A leucine flanked by methionine and valine lay at the heart of the binding site on the target, a response regulator receiver domain-containing protein from Neisseriales. Charged residues ringed this hydrophobic patch.

Target sequence: MSKQVLIVDDSRVSRMLARAYLEESRPDWQFFEASCGEDAIALVQKEAIELVTLDVNMPGMSGLAAGEQILRLRPKAQVVVLSANVQSSVRQRAESLGMQFLQKPITESTIARLLELVEGT

Starting minibinder, 69 residues: NPDLVIDPATGLTPLQRRAYREQKLEEIAQLLAFVRRRYDEAVRNGAPEAEIMKILRFRADILTDLAKL

Predicted structure:
């Protein structure tokens, strides 16, 4: 089933990598990108976004703060935060806010895990 | 301690900048491996020139970002 997906990361390379793997796996999905939390929130207000991937550590608004606001705007959306920081407090905070957590770096297995989470039984 | 001085342009300490660069380099390596696989597959399958050119343009974008590190 096709999804509308927003990829949020201040790094163009990180967005390119996530998008490349996702497009290969799900060529019928539609992708949007944002480079900061504020732009991500604006896109969620305009588009029927169903899945958001968020880098936790961005300049300005943090990914956790952005994800929390996105879930308020779109309670049925799935938000998956991506972090190189493996501190359990970051994972626990994300999960307590209703977000799922995956560890960077973005690899083929990271994306396979993401697809399992968002499509899984 | 110079490792605690925040770079005003990025808001990061030198240690955080190093970790960020290392993460970005790893992601670029993954992208280049992805492109190599897509190119080899496209050539093997006799893909149209337009598809080959898209793969090569994508690689050029990756290399532009690598040059900025």
């Amino acid at each position: 089933m096709s999804k509308q997906v927003l990829i949020v990361d201040d790094s163009r390379v990180s967005r390119m990598l996530a998008r490349a793997y996702l497009e290969e796996s799900r060529p019928d999905w539609q992708f949007f990108e944002a480079s900061c939390g504020e732009d991500a929130i604006a896109l969620v207000q305009k588009e029927a976004i169903e899945l958001v991937t968020l880098d936790v550590n961005m300049p300005g608004m943090s990914g956790l703060a952005a994800g929390e606001q996105i879930l308020r705007l779109r309670p049925k959306a799935q938000v998956v935060v991506l972090s190189a920081n493996v501190q359990s407090s970051v994972r626990q905070r994300a999960e307590s806010l209703g977000m799922q957590f995956l560890q960077k770096p973005i690899t083929e297995s990271t994306i396979a895990r993401l697809l399992e989470l968002v499509e899984g039984t | 301690n110079p490792d605690l001085v925040i770079d005003p342009a990025t808001g990061l300490t030198p240690l955080q900048r190093r970790a960020y660069r290392e993460q970005k380099l790893e992601e670029i390596a993954q992208l280049l491996a992805f492109v190599r696989r897509r190119y080899d597959e496209a050539v093997r399958n006799g893909a149209p020139e337009a598809e080959i050119m898209k793969i090569l343009r994508f690689r050029a974008d990756i290399l532009t970002d690598l040059a900025k590190l």

All structures and outcomes here were computed rather than measured, and real binding may differ.

The binder's first helix ran across target V13, M16, L17, A20 and Y21, while its second reached target R12, V13 and M16. Each variant was made from, and compared with, the best design at that point, called the reference.

## Variant 1: E27F

Binder E27, in the first helix, hydrogen-bonded to target S14, lay against L17 and formed a salt bridge with K104. With E27F included, the binder was predicted to underperform the reference. No reliable pose emerged, but a phenyl ring cannot replace those polar bonds and may have been too bulky. The mutation was dropped.

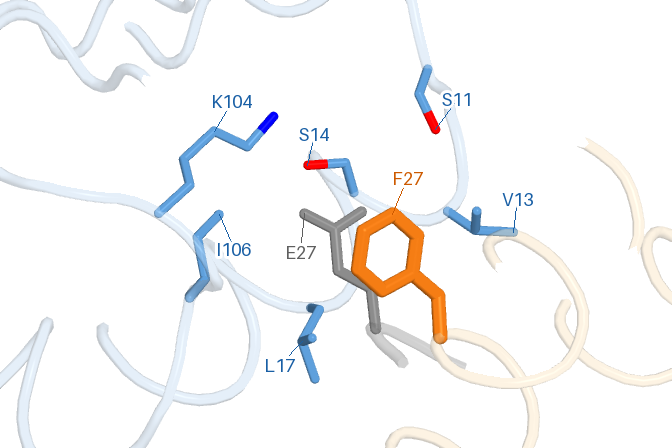
E27F, with the old side chain gray, the new one orange and target residues, including S14, L17 and K104, blue. The close-ups each come from a single predicted structure, whose polar contacts are dashed; the description keeps to bonds found in a majority of the models.

## Variant 2: R37N

Binder R37, further along the first helix, formed a salt bridge with target E24. In the prediction, R37N appeared to compromise binding, and it was not kept. N37 made no lasting contact. Elsewhere, binder Q30 lost its hydrogen bond to target Y21, and binder Y20 gained one to target D10. The short, neutral asparagine probably lacked the reach and charge to hold E24.

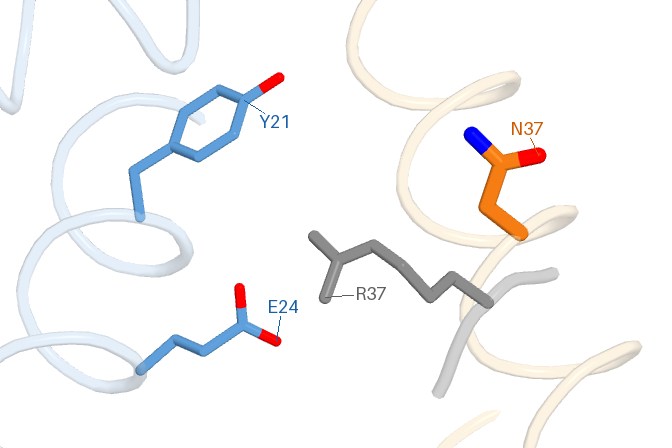
R37N beside target Y21 and E24.

## Variant 3: L31V and R38Y

In the first helix, binder L31 rested on target M16 and L17, while binder R38 only grazed target E24. Swapping in L31V and R38Y was predicted to leave a far weaker binder. The complex could not be modelled with confidence, and this variant alone could not divide the blame. Neither mutation was retained.

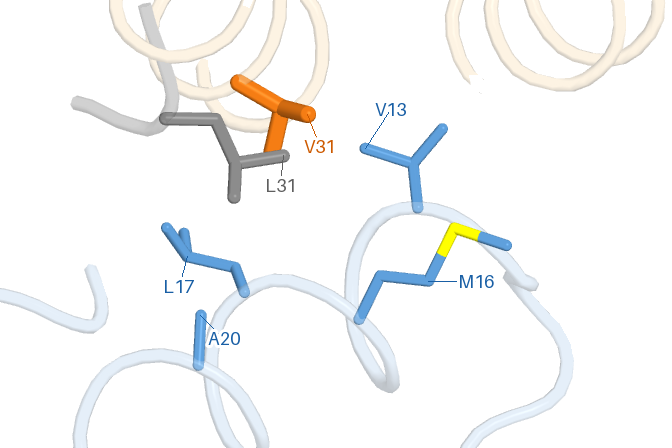
L31V with target V13, M16, L17 and A20.

## Variant 4: L31V

Here binder L31, the partner of target M16 and L17, was mutated alone. Carrying L31V, the binder was expected to fall short of the reference, which stayed in place. There was no dependable pose, but valine is shorter and less suited to helices, so it may have underfilled the patch. The milder loss suggested that R38Y had added harm in the pair.

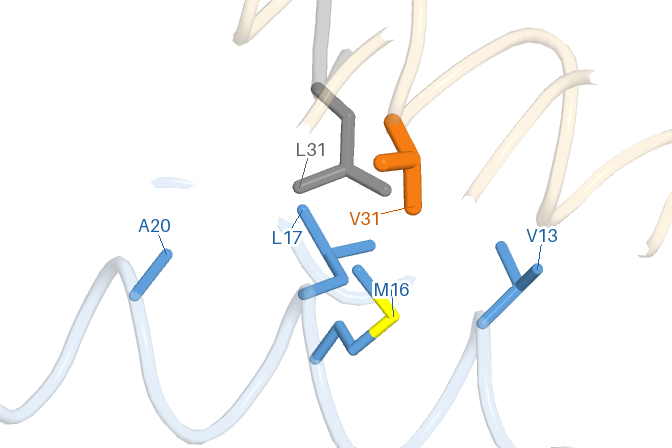
L31V facing target V13, M16, L17 and A20.

## Variant 5: E27D

E27D shortened the binder acid that touched target S14, L17 and K104. The mutation appeared neutral for computed binding and was not adopted. D27 kept the S14 hydrogen bond and the packing against S14 and L17 but lost the K104 salt bridge, and binder D61 stopped packing against target R12. The bridge to K104 therefore seemed dispensable.

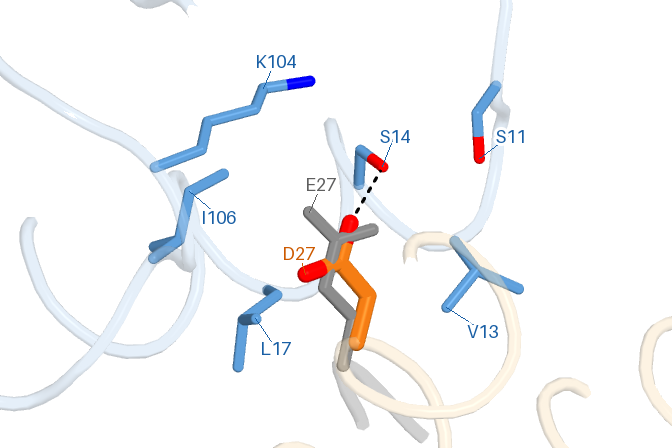
E27D near target S14, L17 and K104.

## Variant 6: L31F

L31F put an aromatic ring where the binder's leucine met target M16 and L17. The swap gave a weaker predicted binder and was discarded. F31 still touched both residues, and binder I62 gained contact with target V13. However, binder E27 no longer packed against target S14, and binder Q30 lost its hydrogen bond to target Y21. The larger ring may have nudged its neighbours out of position.

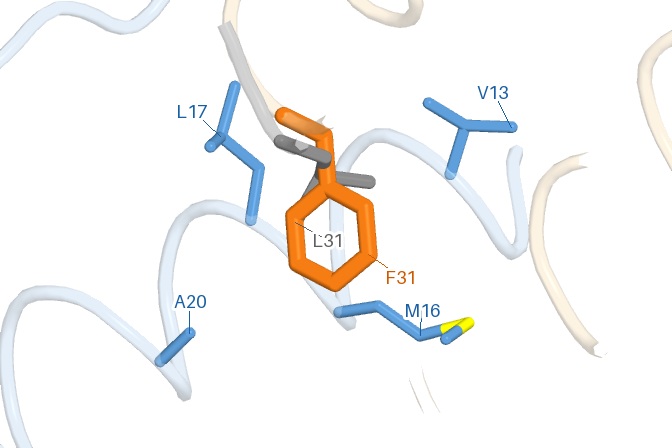
L31F against target V13, M16, L17 and A20.

## Variant 7: F34Y

Binder F34, in the first helix, lay against target A20, Y21 and E24. With F34Y present, the binder was predicted to trail the reference, so phenylalanine stayed. The pose was too uncertain to explain why, though the added hydroxyl may have been awkward to accommodate in this particular design.

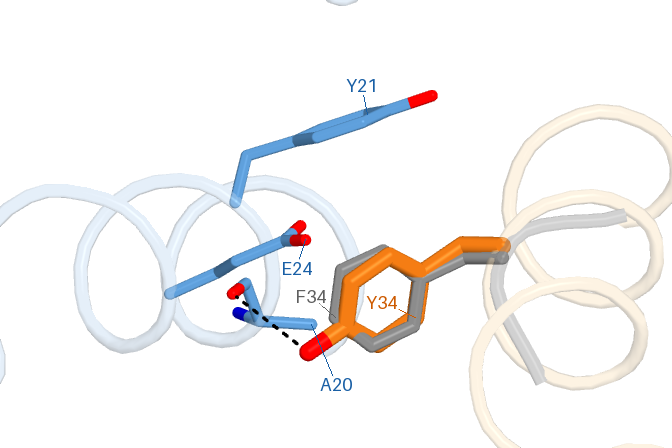
F34Y with target A20, Y21 and E24.

## Variant 8: I28W

Binder I28, in the first helix, touched target V13. As modelled, I28W appeared to make little difference to binding, and it was set aside. W28 still met V13, although binder D61 lost its contacts with target R12 and binder D65 lost its packing against target V13. The position seemed to accept bulk without rewarding it.

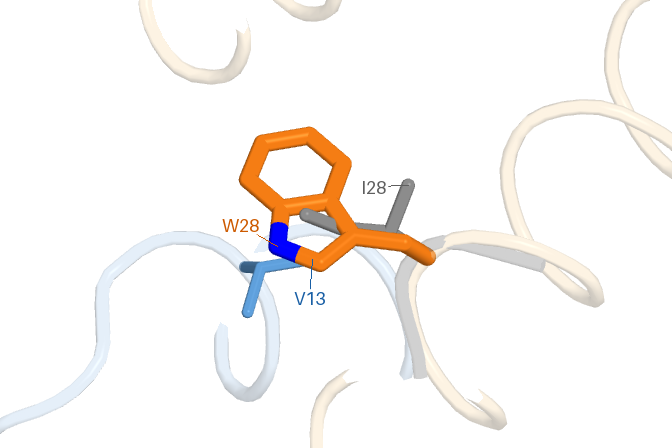
I28W next to target V13.

## Variant 9: Q30R

Binder Q30, in the first helix, leaned on target L17 and hydrogen-bonded to Y21. Swapping in Q30R was predicted to make a stronger binder, which became the reference. R30 kept the L17 contact, gave up the Y21 bond and reached target T107, while binder R37 gained a salt bridge to target E108. The longer side chain probably helped by extending the interface toward the target loop carrying T107.

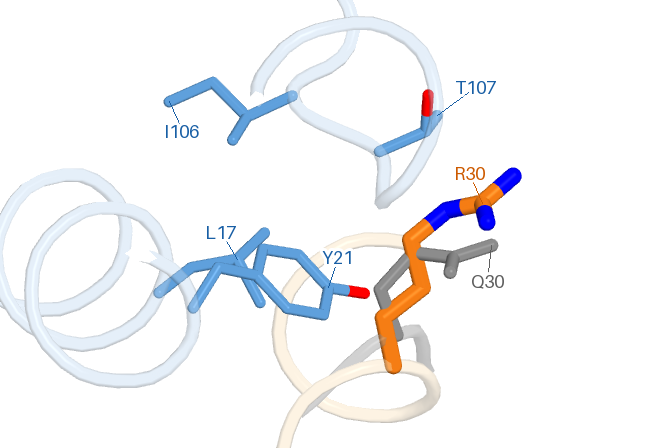
Q30R among target L17, Y21, I106 and T107.

## Variant 10: Y20R and R38K

Far apart on the first helix, binder Y20 brushed target D10 and S11, and binder R38 scarcely reached target E24. With Y20R and R38K included, the binder was expected to outbind the reference, and both were carried forward. R20 formed a salt bridge with D10, and K38 formed one with E24. Binder K24 lost its contacts with target S11 and S14, but also its proximity to the like-charged target K104. Better charge pairing was the likely cause, though neither mutation could be credited alone.

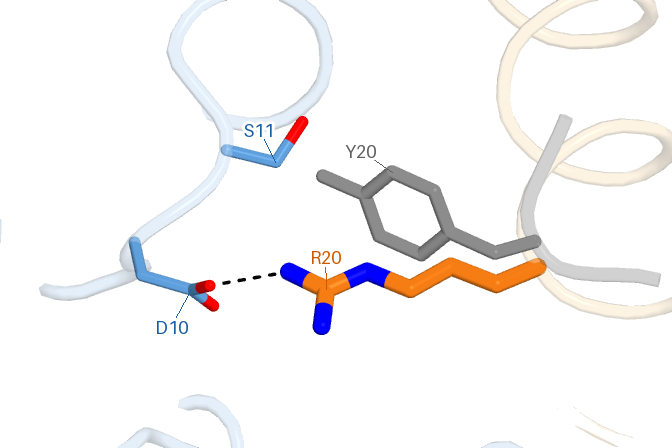
Y20R beside target D10 and S11.

## Variant 11: L31K

L31K placed a charge where binder L31 covered target M16 and L17. In the prediction, it appeared to compromise binding severely and was rejected. No trustworthy pose was obtained. Burying lysine's charged tip on a hydrophobic patch would strip it of water, a plausible reason for so large a loss.

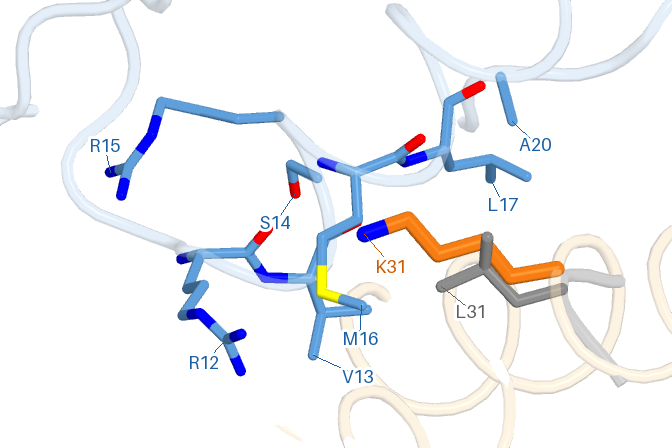
L31K, laid onto the earlier design's pose, with target residues including V13, M16, L17 and A20.

## Variant 12: K38N

Binder K38 formed a salt bridge with target E24. Swapping in K38N left an about equally good predicted binder, and lysine stayed. N38 hydrogen-bonded to E24 instead. A neutral polar partner apparently sufficed here, perhaps because binder R37 already supplied a countercharge.

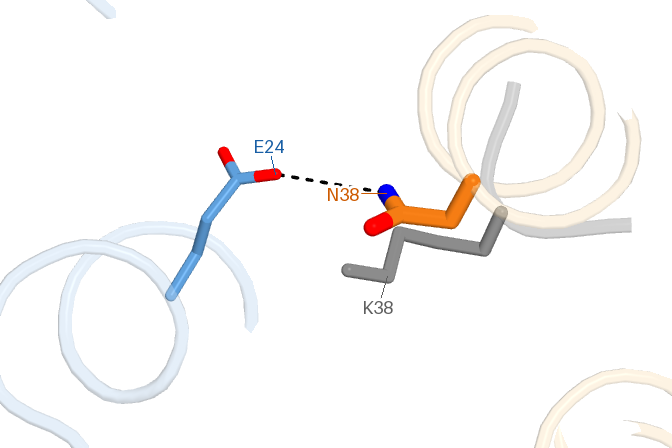
K38N facing target E24.

## Variant 13: D65E

Binder D65, in the second helix, formed a salt bridge with target R12 and touched V13. With D65E, the binder was predicted to outperform the reference, and it took that role. E65 kept both interactions and also packed against R12. The extra methylene probably let the acid lie along the arginine while preserving the charge pair.

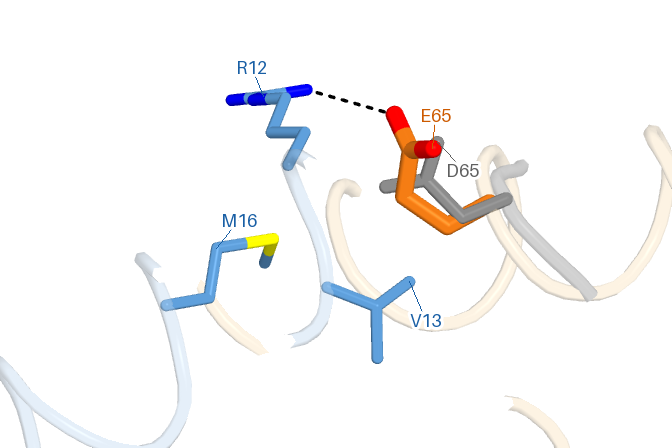
D65E with target R12, V13 and M16.

## Variant 14: F34Y

F34Y was tried again on the current reference, where binder F34 still met target A20, Y21 and E24. This time it appeared neutral for modelled binding, and it was not taken up. Y34 kept the same partners. The mutations adopted since variant 7 may have steadied the interface enough to tolerate the hydroxyl.

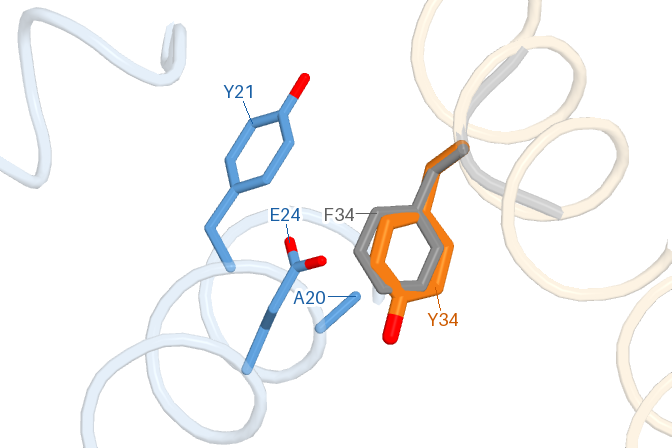
F34Y alongside target A20, Y21 and E24.

## Variant 15: D61G

Binder D61, in the second helix, formed a salt bridge with target R12. Introducing D61G was predicted to leave binding about as strong, and the reference was unchanged. G61 only skimmed target R12 and M16. Binder E65 also paired with R12, which may have made the lost bridge redundant.

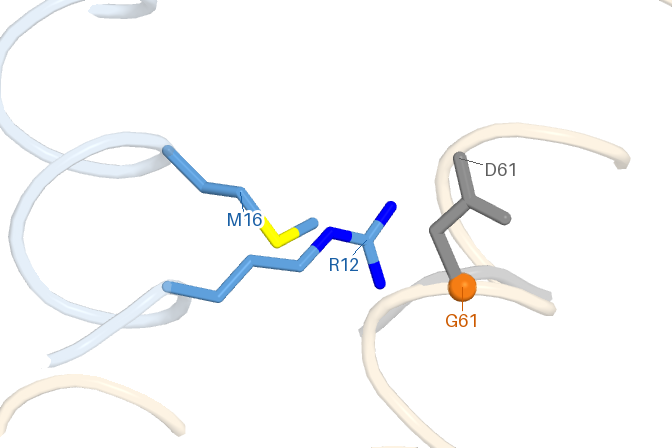
D61G near target R12 and M16.

## Variant 16: K38H

K38H replaced the binder lysine paired with target E24. With it included, the binder was expected to track the reference closely, so it was not kept. H38 hydrogen-bonded to E24 and packed against it. As with asparagine, a polar contact seemed an adequate substitute for the salt bridge.

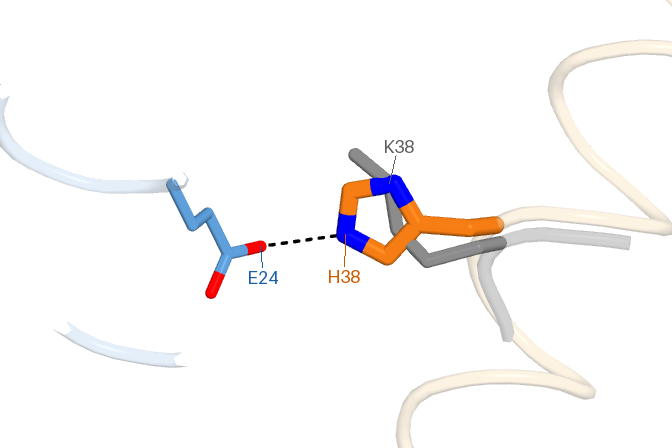
K38H beside target E24.

## Variant 17: R20K and D61G

Binder R20 and D61 formed salt bridges with target D10 and R12, respectively. Together, R20K and D61G appeared neutral for predicted binding, and neither was retained. K20 bridged target D10 and D55 and hydrogen-bonded to the backbone of N57. G61 hardly reached target R12 and M16, while binder K24 gained contact with target V13. Since D61G alone had been neutral, lysine probably served about as well as arginine, despite its added contacts.

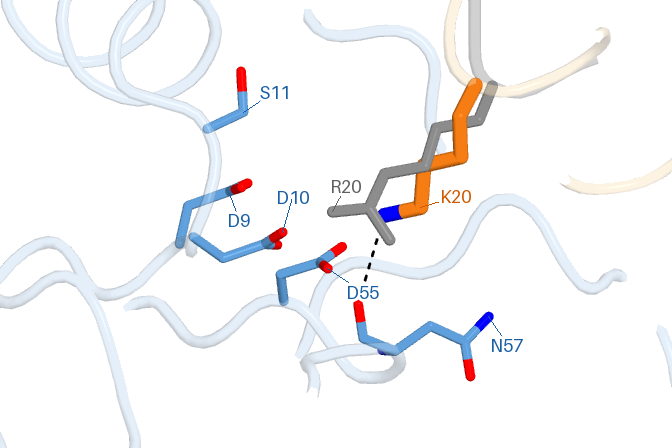
R20K among target D9, D10, S11, D55 and N57.

## Variant 18: T10S

Binder T10 sat in a loop with no consistent target contact. Swapping in T10S gave a binder of similar computed strength, and threonine remained. S10 also failed to engage the target, which likely explained why this small change went unnoticed.

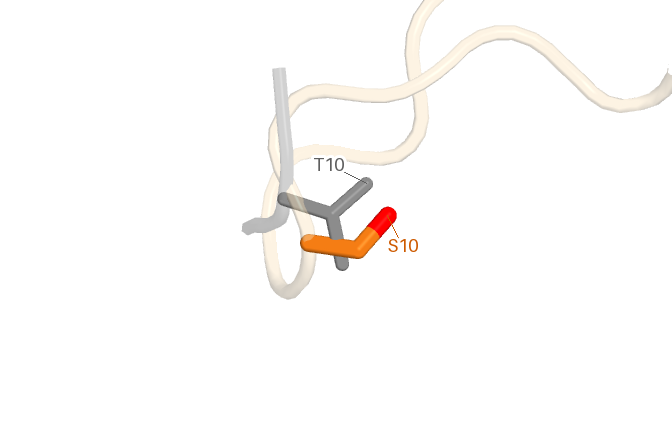
T10S, with the old binder laid onto the new pose and no target residue close enough to draw.

## Variant 19: I28L

Binder I28 rested against target V13. With I28L in place, the binder was predicted to stay level with the reference, which was retained. L28 kept that contact, binder K24 also met V13, and binder E65 lost its packing against target R12. Like the tryptophan variant, this suggested that hydrophobic shape mattered little here.

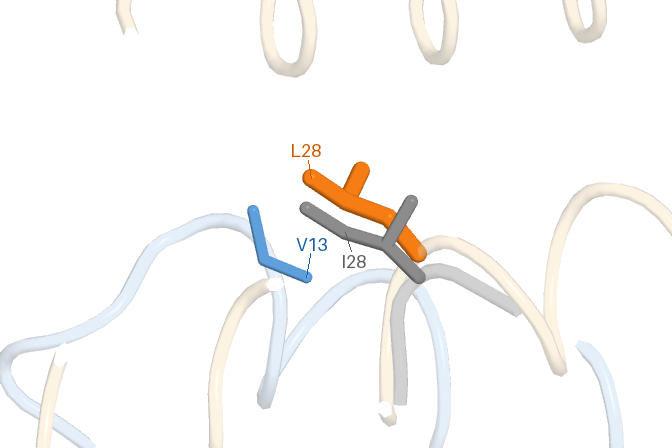
I28L against target V13.

## The final design and what the target wanted

The best design was variant 13, carrying Y20R, Q30R, R38K and D65E. It was predicted to bind far better than the start, and its interface was modelled with confidence.

Final sequence: NPDLVIDPATGLTPLQRRARREQKLEEIARLLAFVRRKYDEAVRNGAPEAEIMKILRFRADILTELAKL

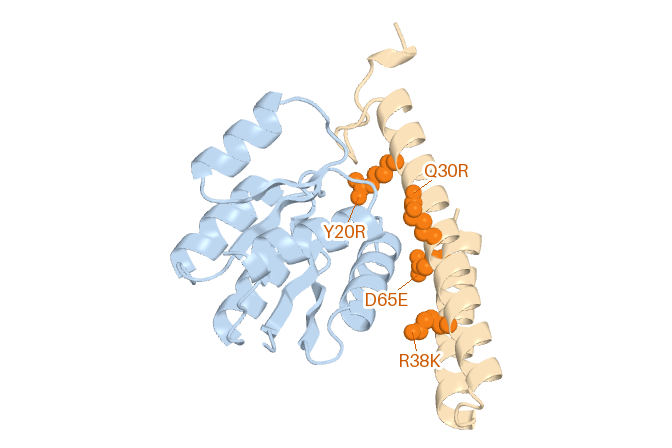
The final complex, with the target pale blue, the binder pale orange and side chains that differ from the start as orange spheres.

At the centre, the predictions favored leucine at binder position 31, over target M16 and L17. Beside it, they favored phenylalanine at 34 against target A20, Y21 and E24, with tyrosine tolerated only in a later design. Binder position 27 suited either acid, hydrogen-bonded to target S14, and position 28 accepted varied hydrophobic side chains over target V13. Binder F58 covered target M16 and A20 but was never varied.

Around that core, the predictions favored long, charged binder side chains: arginine at 30 reaching target T107, arginine at 37 for target E24 and E108, arginine or lysine at 20 for target D10, and glutamate at 65 for target R12. Binder position 38 accepted lysine, asparagine or histidine opposite target E24, and the acid at 61 was dispensable with binder E65 present. The predictions argued against phenylalanine at 27, asparagine at 37 and, at 31, valine, phenylalanine or above all lysine.